The target is a TonB family protein from Mucilaginibacter yixingensis, possibly a single domain of it. The site addressed by the nanobody binder spans a set of strands, a neighbouring helix and the surrounding loops.

Target sequence: MGKAQAIKPAAKVNPKNSFTSVVVMHTRAQFPGGSFAMRQFLSDAGRNSVVAHSQHYSGSVNVYFDVDPQGQPTNFKVLQPGLTAAMSNEAIRILKTMPKFTPASYAGKNKVSHWNTFIKF

Starting nanobody: QVQLVESVGGLVQPGDSLRLSCAASGPIDLFNIMAWFRQVPGKEREFVSHIVWSGITYYADSVEGRFTISRDSAKRTVYLQMNTLAPEDTAAYYCAAGFMGIDEGYYPEDYDSWGQGTLVTVSS

Co-folded model of the target and the binder:
Amino acid sequence: MGKAQAIKPAAKVNPKNSFTSVVVMHTRAQFPGGSFAMRQFLSDAGRNSVVAHSQHYSGSVNVYFDVDPQGQPTNFKVLQPGLTAAMSNEAIRILKTMPKFTPASYAGKNKVSHWNTFIKF
Amino acid sequence: QVQLVESVGGLVQPGDSLRLSCAASGPIDLFNIMAWFRQVPGKEREFVSHIVWSGITYYADSVEGRFTISRDSAKRTVYLQMNTLAPEDTAAYYCAAGFMGIDEGYYPEDYDSWGQGTLVTVSS
């Protein structure tokens, strides 16, 4: 883990006012096993979806969720317009099956992180 | 494996514009964010801009209002339109891609794939 640079991107809400170099510890929220594991998890869930098969649905569904300071995925939303209720519920169900993440942290404090991605069915 | 290839940069005069492109090949479906970074020799790579899969964009303060990130409809090519170039914009520019939360993406270590870089020189 490299040293954090000037805190401008990570401290958008409360910037430091000093010219003194400040080392800011920043770690991002992470799915167990990392980015590749997460994409595989979501892709596998989409590919194996019985609901999508029975609906004859194929495509990428735009989704949003938070990862809270305890690492739990929460606040699930489907942002893809034009889905049936069955497909919207299926996308949410898949998101709810995700394991606990390592939460994001800044200066030793866990933070909520916001995610926007897709599930490919 | 995803490969990222930046367009040829160039030598330009202060005030000029230049457009960089970055073409992705392979399974780009792995990623939800594509970005531009730049590096002046002897300094660390610094964030320039990124774009989320959904179209949300973010910019470093030093370039906001002058640079614009965009992508093609197939989401396989990302562009950086650089207007009102100044000598301080001289750097190697790098394309990057990753899969992360949308609060992230401001540090090089957040990204999973990188292009080889392209040199942009703004004469003084």
């Amino acid at each position: 883990m490299g040293k954090a640079q000037a805190i401008k991107p990570a401290a958008k809400v409360n910037p430091k006012n000093s010219f003194t170099s400040v080392v800011v510890m920043h770690t991002r929220a992470q799915f167990p096993g990392g980015s590749f594991a997460m994409r595989q998890f979501l892709s596998d869930a989409g590919r194996n979806s019985v609901v999508a098969h029975s609906q004859h649905y194929s495509g990428s569904v735009n989704v949003y969720f938070d990862v809270d300071p305890q690492g739990q995925p929460t606040n699930f939303k489907v942002l893809q317009p034009g889905l049936t209720a069955a497909m919207s519920n299926e996308a949410i169900r898949i998101l709810k099956t995700m394991p606990k993440f390592t939460p994001a942290s800044y200066a030793g404090k866990n933070k909520v992180s916001h995610w926007n991605t897709f599930i490919k069915f | 494996q995803v490969q990222l290839v930046e367009s040829v940069g160039g030598l330009v005069q202060p005030g000029d514009s230049l457009r960089l492109s970055c073409a992705a090949s392979g399974p780009i479906d792995l990623f939800n964010i594509m970005a531009w970074f730049r590096q002046v020799p002897g300094k660390e790579r610094e964030f320039v801009s990124h774009i989320v899969w959904s179209g949300i964009t973010y910019y470093a303060d030093s370039v906001e209002g002058r640079f614009t990130i965009s992508r093609d409809s197939a989401k396989r090519t990302v562009y950086l339109q650089m207007n009102t170039l100044a000598p301080e914009d001289t750097a190697a520019y790098y394309c990057a891609a990753g899969f992360m939360g949308i609060d992230e993406g401001y540090y090089p270590e957040d990204y999973d794939s990188w292009g080889q870089g392209t040199l942009v020189t703004v004469s003084s």

Numbering is sequential along each chain, not by an antibody scheme, and residues belong to the binder unless assigned to the target. All structures and binding effects here were computed, and only experiments could confirm them. Each variant was compared with the baseline, the best design up to that point.

## Variant 1: positions 102 and 103

Combining p.Ile102Met with p.Asp103Phe was predicted to be severely damaging. In CDR3, Ile102 had paired backbone to backbone with target His114, while Asp103 hydrogen-bonded to the same residue. Phenylalanine cannot replace a carboxylate's hydrogen bonds, a possible cause, but the variant could not be placed reliably.

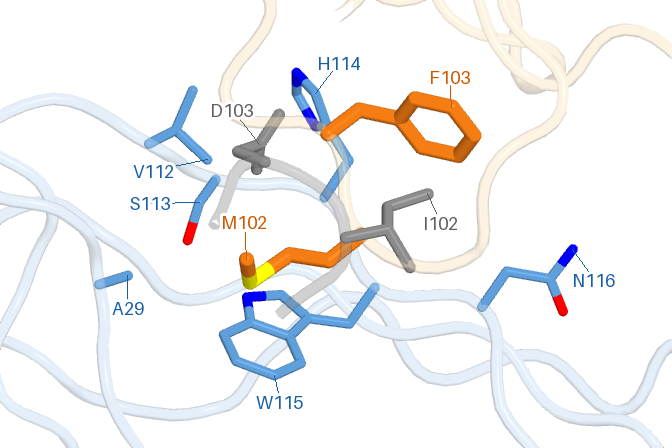
Substitutions p.Ile102Met and p.Asp103Phe near target His114 and Asn116, with old side chains gray, new ones orange and target residues blue. Throughout, dashed lines are the polar contacts of just the one model drawn; the text goes by what most predictions agree on, which may be fewer bonds.

## Variant 2: positions 29 and 103

With p.Asp29Tyr and p.Asp103His, the nanobody was predicted to bind far worse. Asp29 in CDR1 had formed a salt bridge with target Lys120, whereas neutral Tyr29 found no lasting partner. The binder sat differently, and His103 made only backbone pairing with target His114. Losing either carboxylate may have mattered.

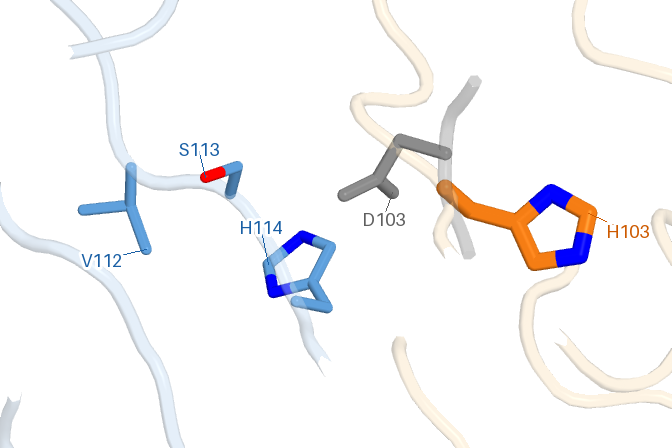
Substitution p.Asp103His beside target Ser113 and His114.

## Variant 3: positions 99 and 104

The pair p.Phe99Tyr and p.Glu104Gly was predicted to be highly damaging. In CDR3, Phe99 had nestled between helix and strand against target Met38 and Trp115, and Glu104 had hydrogen-bonded to target His26. No dependable complex emerged; the added hydroxyl may have fitted poorly, or glycine may have loosened the loop.

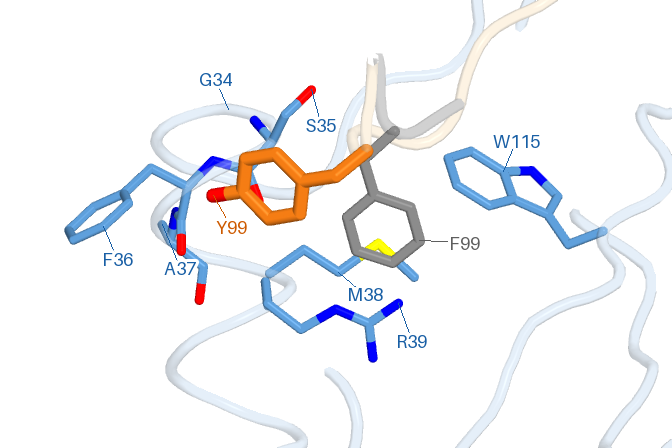
Substitution p.Phe99Tyr, superimposed on the earlier pose, near target Met38 and Trp115.

## Variant 4: positions 99 and 104

Substituting p.Phe99Met and p.Glu104Pro gave much worse predicted binding. The new contacts were uncertain. Methionine lacks the flat ring that had rested against target Trp115, while proline restricts the backbone and cannot reproduce glutamate's bond to target His26.

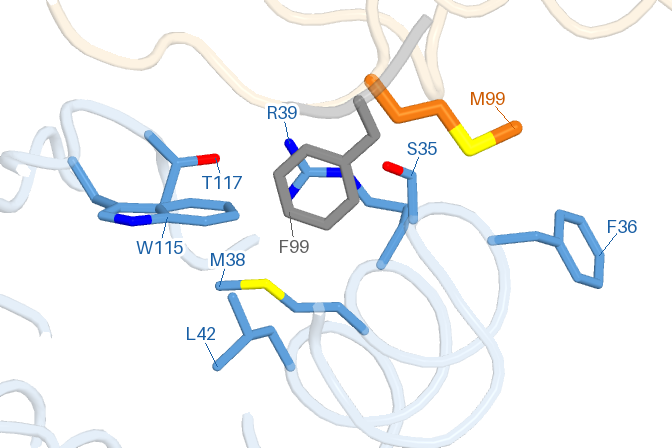
Substitution p.Phe99Met among target Ser35, Met38 and Trp115.

## Variant 5: positions 29 and 31

Together, p.Asp29Ser and p.Phe31Leu were predicted to be strongly damaging. Phe31 had only grazed target Phe118, so removing the charge facing target Lys120 seems the likelier cause, although no trustworthy arrangement was available to check.

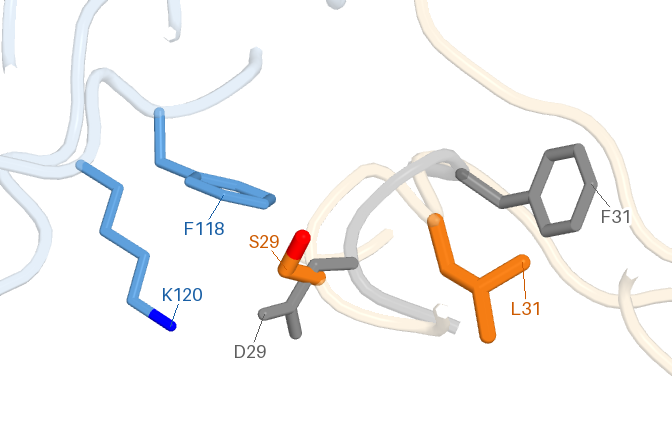
Substitutions p.Asp29Ser and p.Phe31Leu, overlaid on the earlier pose, by target Phe118 and Lys120.

## Variant 6: positions 99 and 101

A variant carrying p.Phe99Asp and p.Gly101Gln was predicted to bind far worse. Its placement was unresolved. Aspartate would bring charge into the largely nonpolar site of Phe99, and glutamine might crowd target His114 and Trp115, which Gly101 had just brushed.

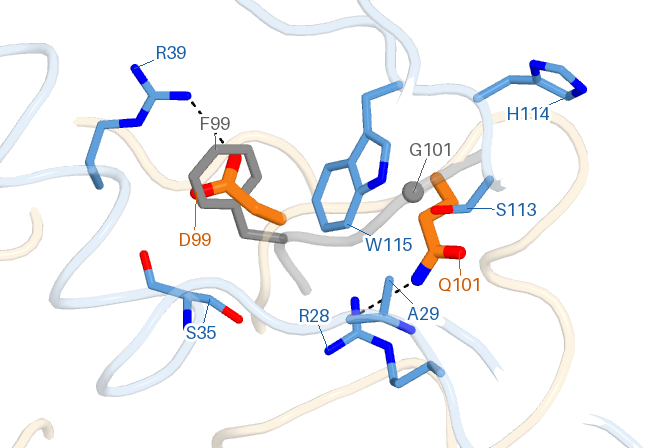
Substitutions p.Phe99Asp and p.Gly101Gln near target Ser35, His114 and Trp115.

## Variant 7: positions 99 and 112

Introducing p.Phe99Gln with p.Asp112Phe was predicted to be very damaging. This removed the ring beside target Met38 and added one where Asp112 had lightly touched the polar target residues Arg28 and Ser35. With no clear binding geometry, neither change could be singled out.

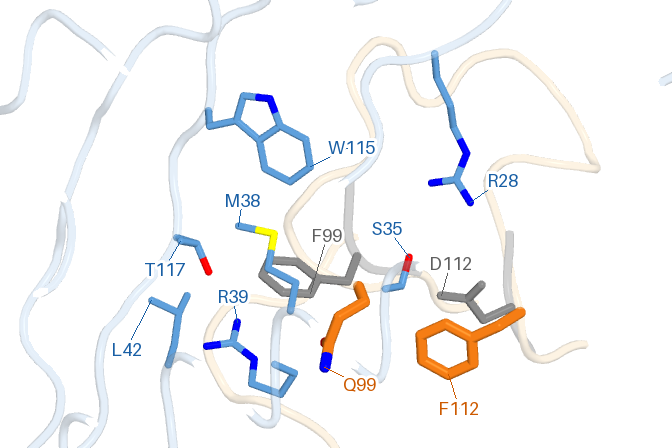
Substitutions p.Phe99Gln and p.Asp112Phe, laid onto the earlier pose, near target Arg28, Ser35 and Met38.

## Variant 8: positions 32 and 106

For p.Asn32Gln with p.Tyr106Thr, predicted binding was much worse, leaving the starting design as the baseline. Asn32 had hydrogen-bonded to the backbone of target Asn116, and Tyr106 had lain against target Pro9. A longer amide might overshoot and threonine might fall short, but the model was too uncertain to tell.

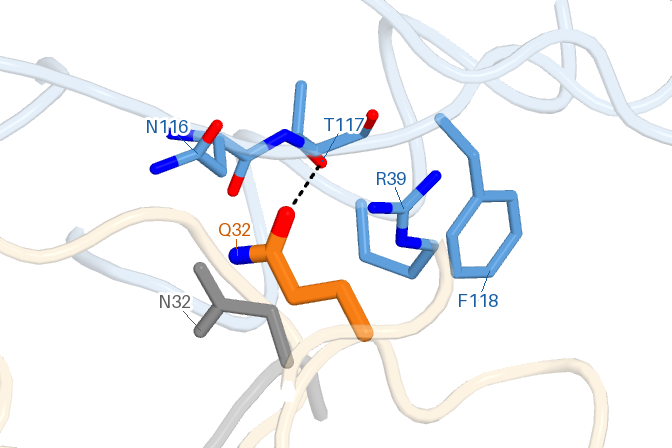
Substitution p.Asn32Gln beside target Asn116 and Thr117.

## Variant 9: positions 53 and 112

The combination of p.Trp53Pro and p.Asp112Glu was predicted to be advantageous and became the baseline. In CDR2, Trp53 had leaned on target Asn62 and Phe118; after a shift of the binder, compact Pro53 lay along target Asn116, Thr117 and Phe118. Glu112 hydrogen-bonded to target Ser35, plausibly through its longer reach. These gains apparently outweighed lost hydrogen bonds from Phe99 and Asp103.

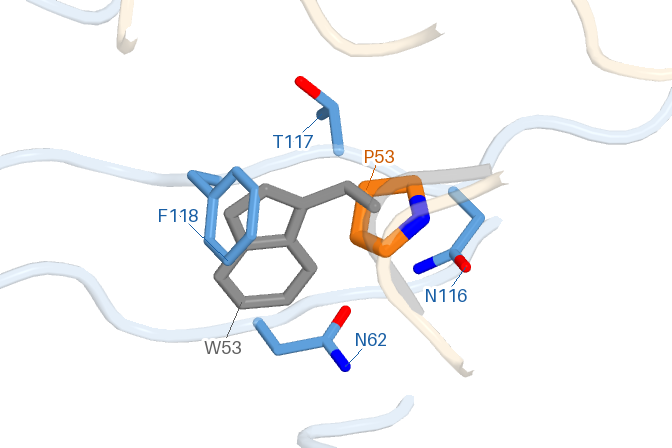
Substitution p.Trp53Pro near target Asn62, Asn116 and Phe118, with the old binder laid onto the new pose.

## Variant 10: positions 30 and 104

Adding p.Leu30Tyr and p.Glu104Arg was predicted to be severely damaging. Leu30 had rested on target Arg39, and Glu104 on target Arg28. No convincing complex formed, perhaps because the new arginine repelled target Arg28 or tyrosine crowded the helix.

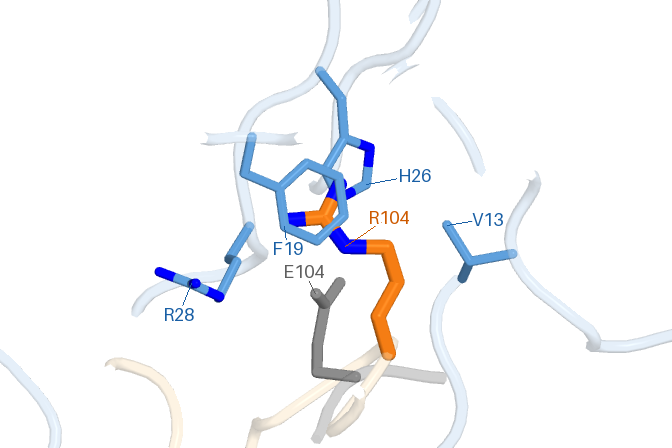
Substitution p.Glu104Arg, overlaid on the earlier pose, near target His26 and Arg28.

## Variant 11: positions 104 and 110

With p.Glu104Gln and p.Asp110Pro, the design was predicted to bind far worse. It adopted a different orientation, in which Gln104 hydrogen-bonded to target Arg28 and Pro110 lost aspartate's faint contact with that residue. Reduced negative charge or a constrained CDR3 could be responsible.

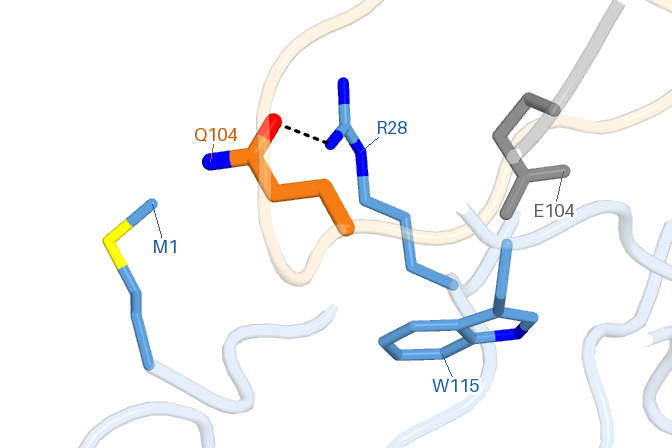
Substitution p.Glu104Gln near target Arg28 and Trp115, with the old binder superimposed on the new pose.

## Variant 12: positions 30 and 110

The variant bearing p.Leu30Val and p.Asp110Phe was predicted to bind better, and both substitutions were kept. Val30 made less contact with target Arg39 than leucine had, but Phe110 packed against target Arg28, which aspartate had scarcely reached. An aromatic face suits arginine's flat guanidinium group, which may explain the gain. As the binder shifted, Tyr107 also met target His26, and Asp103 regained a hydrogen bond to target His114.

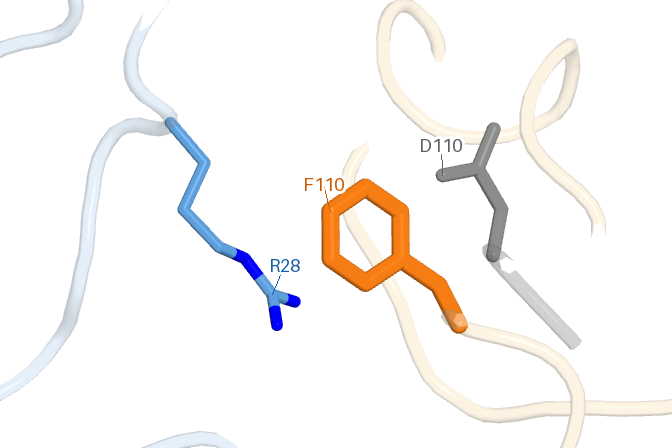
Substitution p.Asp110Phe beside target Arg28.

## Variant 13: positions 54 and 103

Pairing p.Ser54Leu with p.Asp103Ser was predicted to be highly damaging. Leu54 exchanged serine's hydrogen bonds to target Asn116 for packing against target Asn62 and Leu79, and Ser103 let go of target His114. Glu104 also lost a salt bridge to target Arg28. The new packing seemingly could not repay these polar losses.

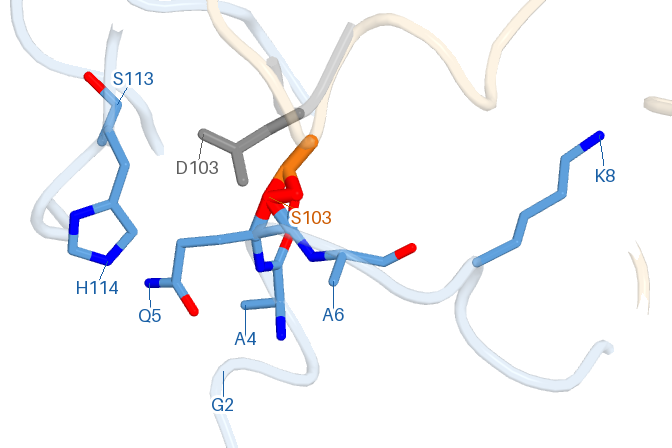
Substitution p.Asp103Ser near target Ser113 and His114.

## Variant 14: positions 34 and 99

Together, p.Met34Phe and p.Phe99Gln were predicted to be advantageous and entered the baseline. In a shifted pose, Gln99 retained packing against target Ser35, Met38 and Trp115, hydrogen-bonded to the backbone of target Ser35 and used its own backbone to bond target Arg28. Asp103 lost its bonds to target His114, and Glu104 its salt bridge.

Position 34 had no stable target contact before or after, so any contribution was probably indirect. Glutamine at 99 had also appeared in variant 7, suggesting that its value depends on the accompanying residues.

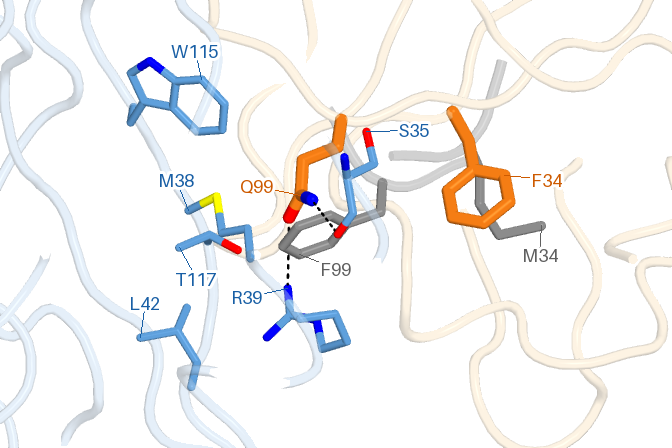
Substitutions p.Phe99Gln and p.Met34Phe with target Ser35, Met38 and Trp115.

## Variant 15: positions 54 and 110

After p.Ser54Ile and p.Phe110Gln, predicted binding was much worse. Ile54 kept the backbone bond to target Asn116 but lacked serine's hydroxyl bond. Phe110 had covered target His26, Thr27 and Arg28, whereas Gln110 bonded to target Tyr106 instead. Either loss could account for the decline.

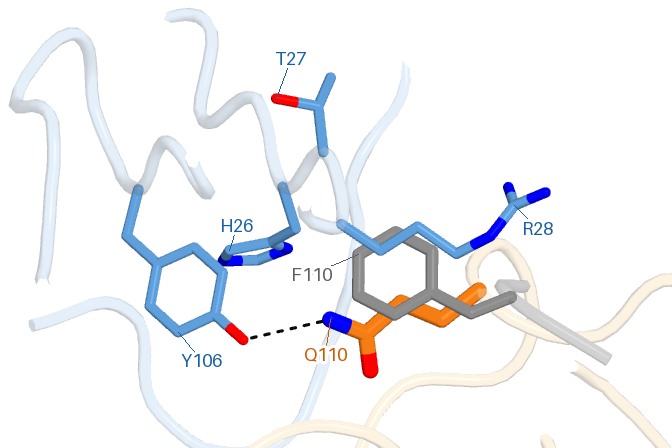
Substitution p.Phe110Gln among target His26, Thr27, Arg28 and Tyr106.

## Variant 16: positions 53 and 107

The substitutions p.Pro53Gly and p.Tyr107His were predicted to be damaging. His107 still lay against target His26, but Gly53 gave up proline's packing along target Asn116 to Phe118 and its backbone bond to target Asn62. That points tentatively to position 53.

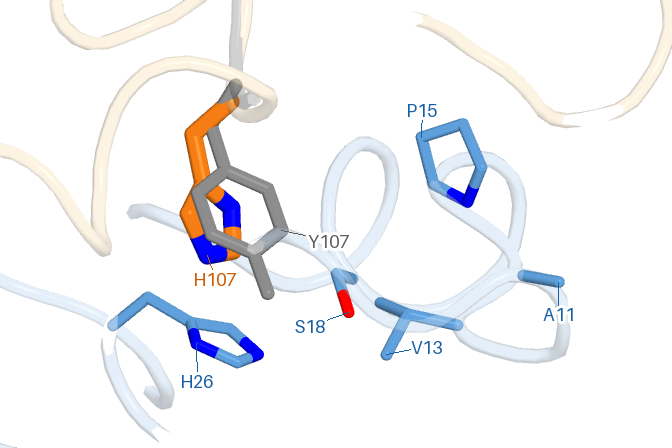
Substitution p.Tyr107His near target Val13 and His26.

## Variant 17: positions 31 and 107

A design with p.Phe31Ile and p.Tyr107Leu was predicted to bind far worse. Leu107 preserved contact with target His26, and Ile31 lost only a glancing touch on target Phe118, which explains little. However, the binder shifted and Asp29 lost its salt bridge to target Lys120, so Phe31 may have supported the shape of CDR1.

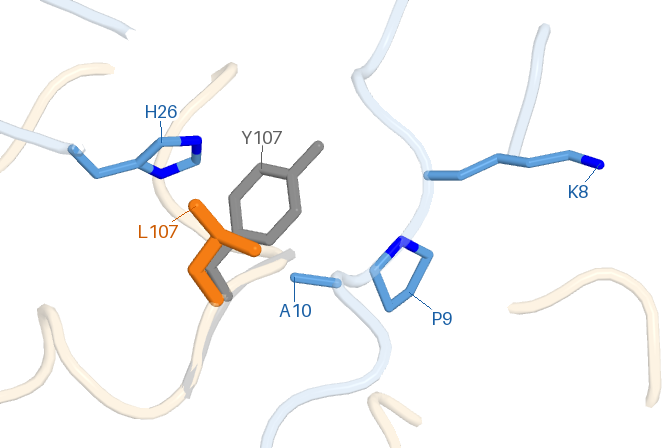
Substitution p.Tyr107Leu near target Pro9 and His26, with the old binder overlaid on the new pose.

## The resulting design

Variant 14 was the best overall, carrying p.Leu30Val, p.Met34Phe, p.Trp53Pro, p.Phe99Gln, p.Asp110Phe and p.Asp112Glu. It was predicted to bind far better than the starting nanobody, with a confidently modelled interface.

Final sequence: QVQLVESVGGLVQPGDSLRLSCAASGPIDVFNIFAWFRQVPGKEREFVSHIVPSGITYYADSVEGRFTISRDSAKRTVYLQMNTLAPEDTAAYYCAAGQMGIDEGYYPEFYESWGQGTLVTVSS

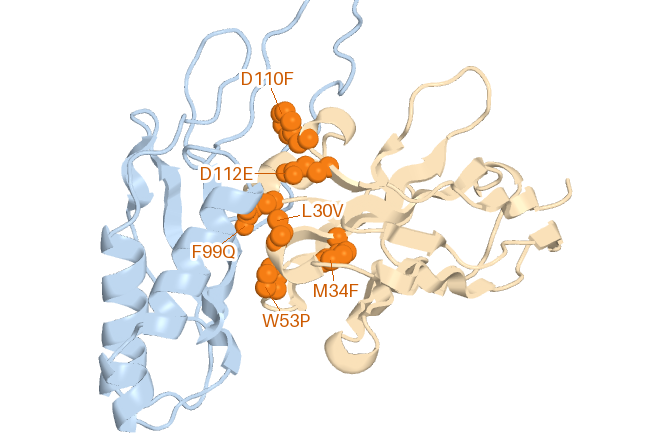
The final complex, with the target pale blue, the binder pale orange and side chains that differ from the start as orange spheres.

## What the predictions favor

Because substitutions came in pairs, preferences at single positions remain inferences. Along the target's strands, the predictions favored an acidic Asp29 opposite target Lys120, compact Pro53 packing, and the small polar side chains of Asn32 and Ser54 bonding to target Asn116. Ile102 added backbone pairing with target His114.

At the helix, they favored a modest hydrophobic Val30 and, in the company of Phe34, a Gln99 that both packed and hydrogen-bonded. Around target His26 to Arg28, they favored aromatic Tyr107 and Phe110 alongside acidic Glu104 and Glu112, the last forming a salt bridge with target Arg28.

The predictions argued against neutralizing position 29, putting bulky hydrophobic residues at 54, using glycine at 53, or removing the rings at 31, 107 and 110. Every variant replacing Asp103 or Glu104 was also predicted to bind far worse, so both acids are worth keeping, even though Asp103 was not among the final interface's main contacts.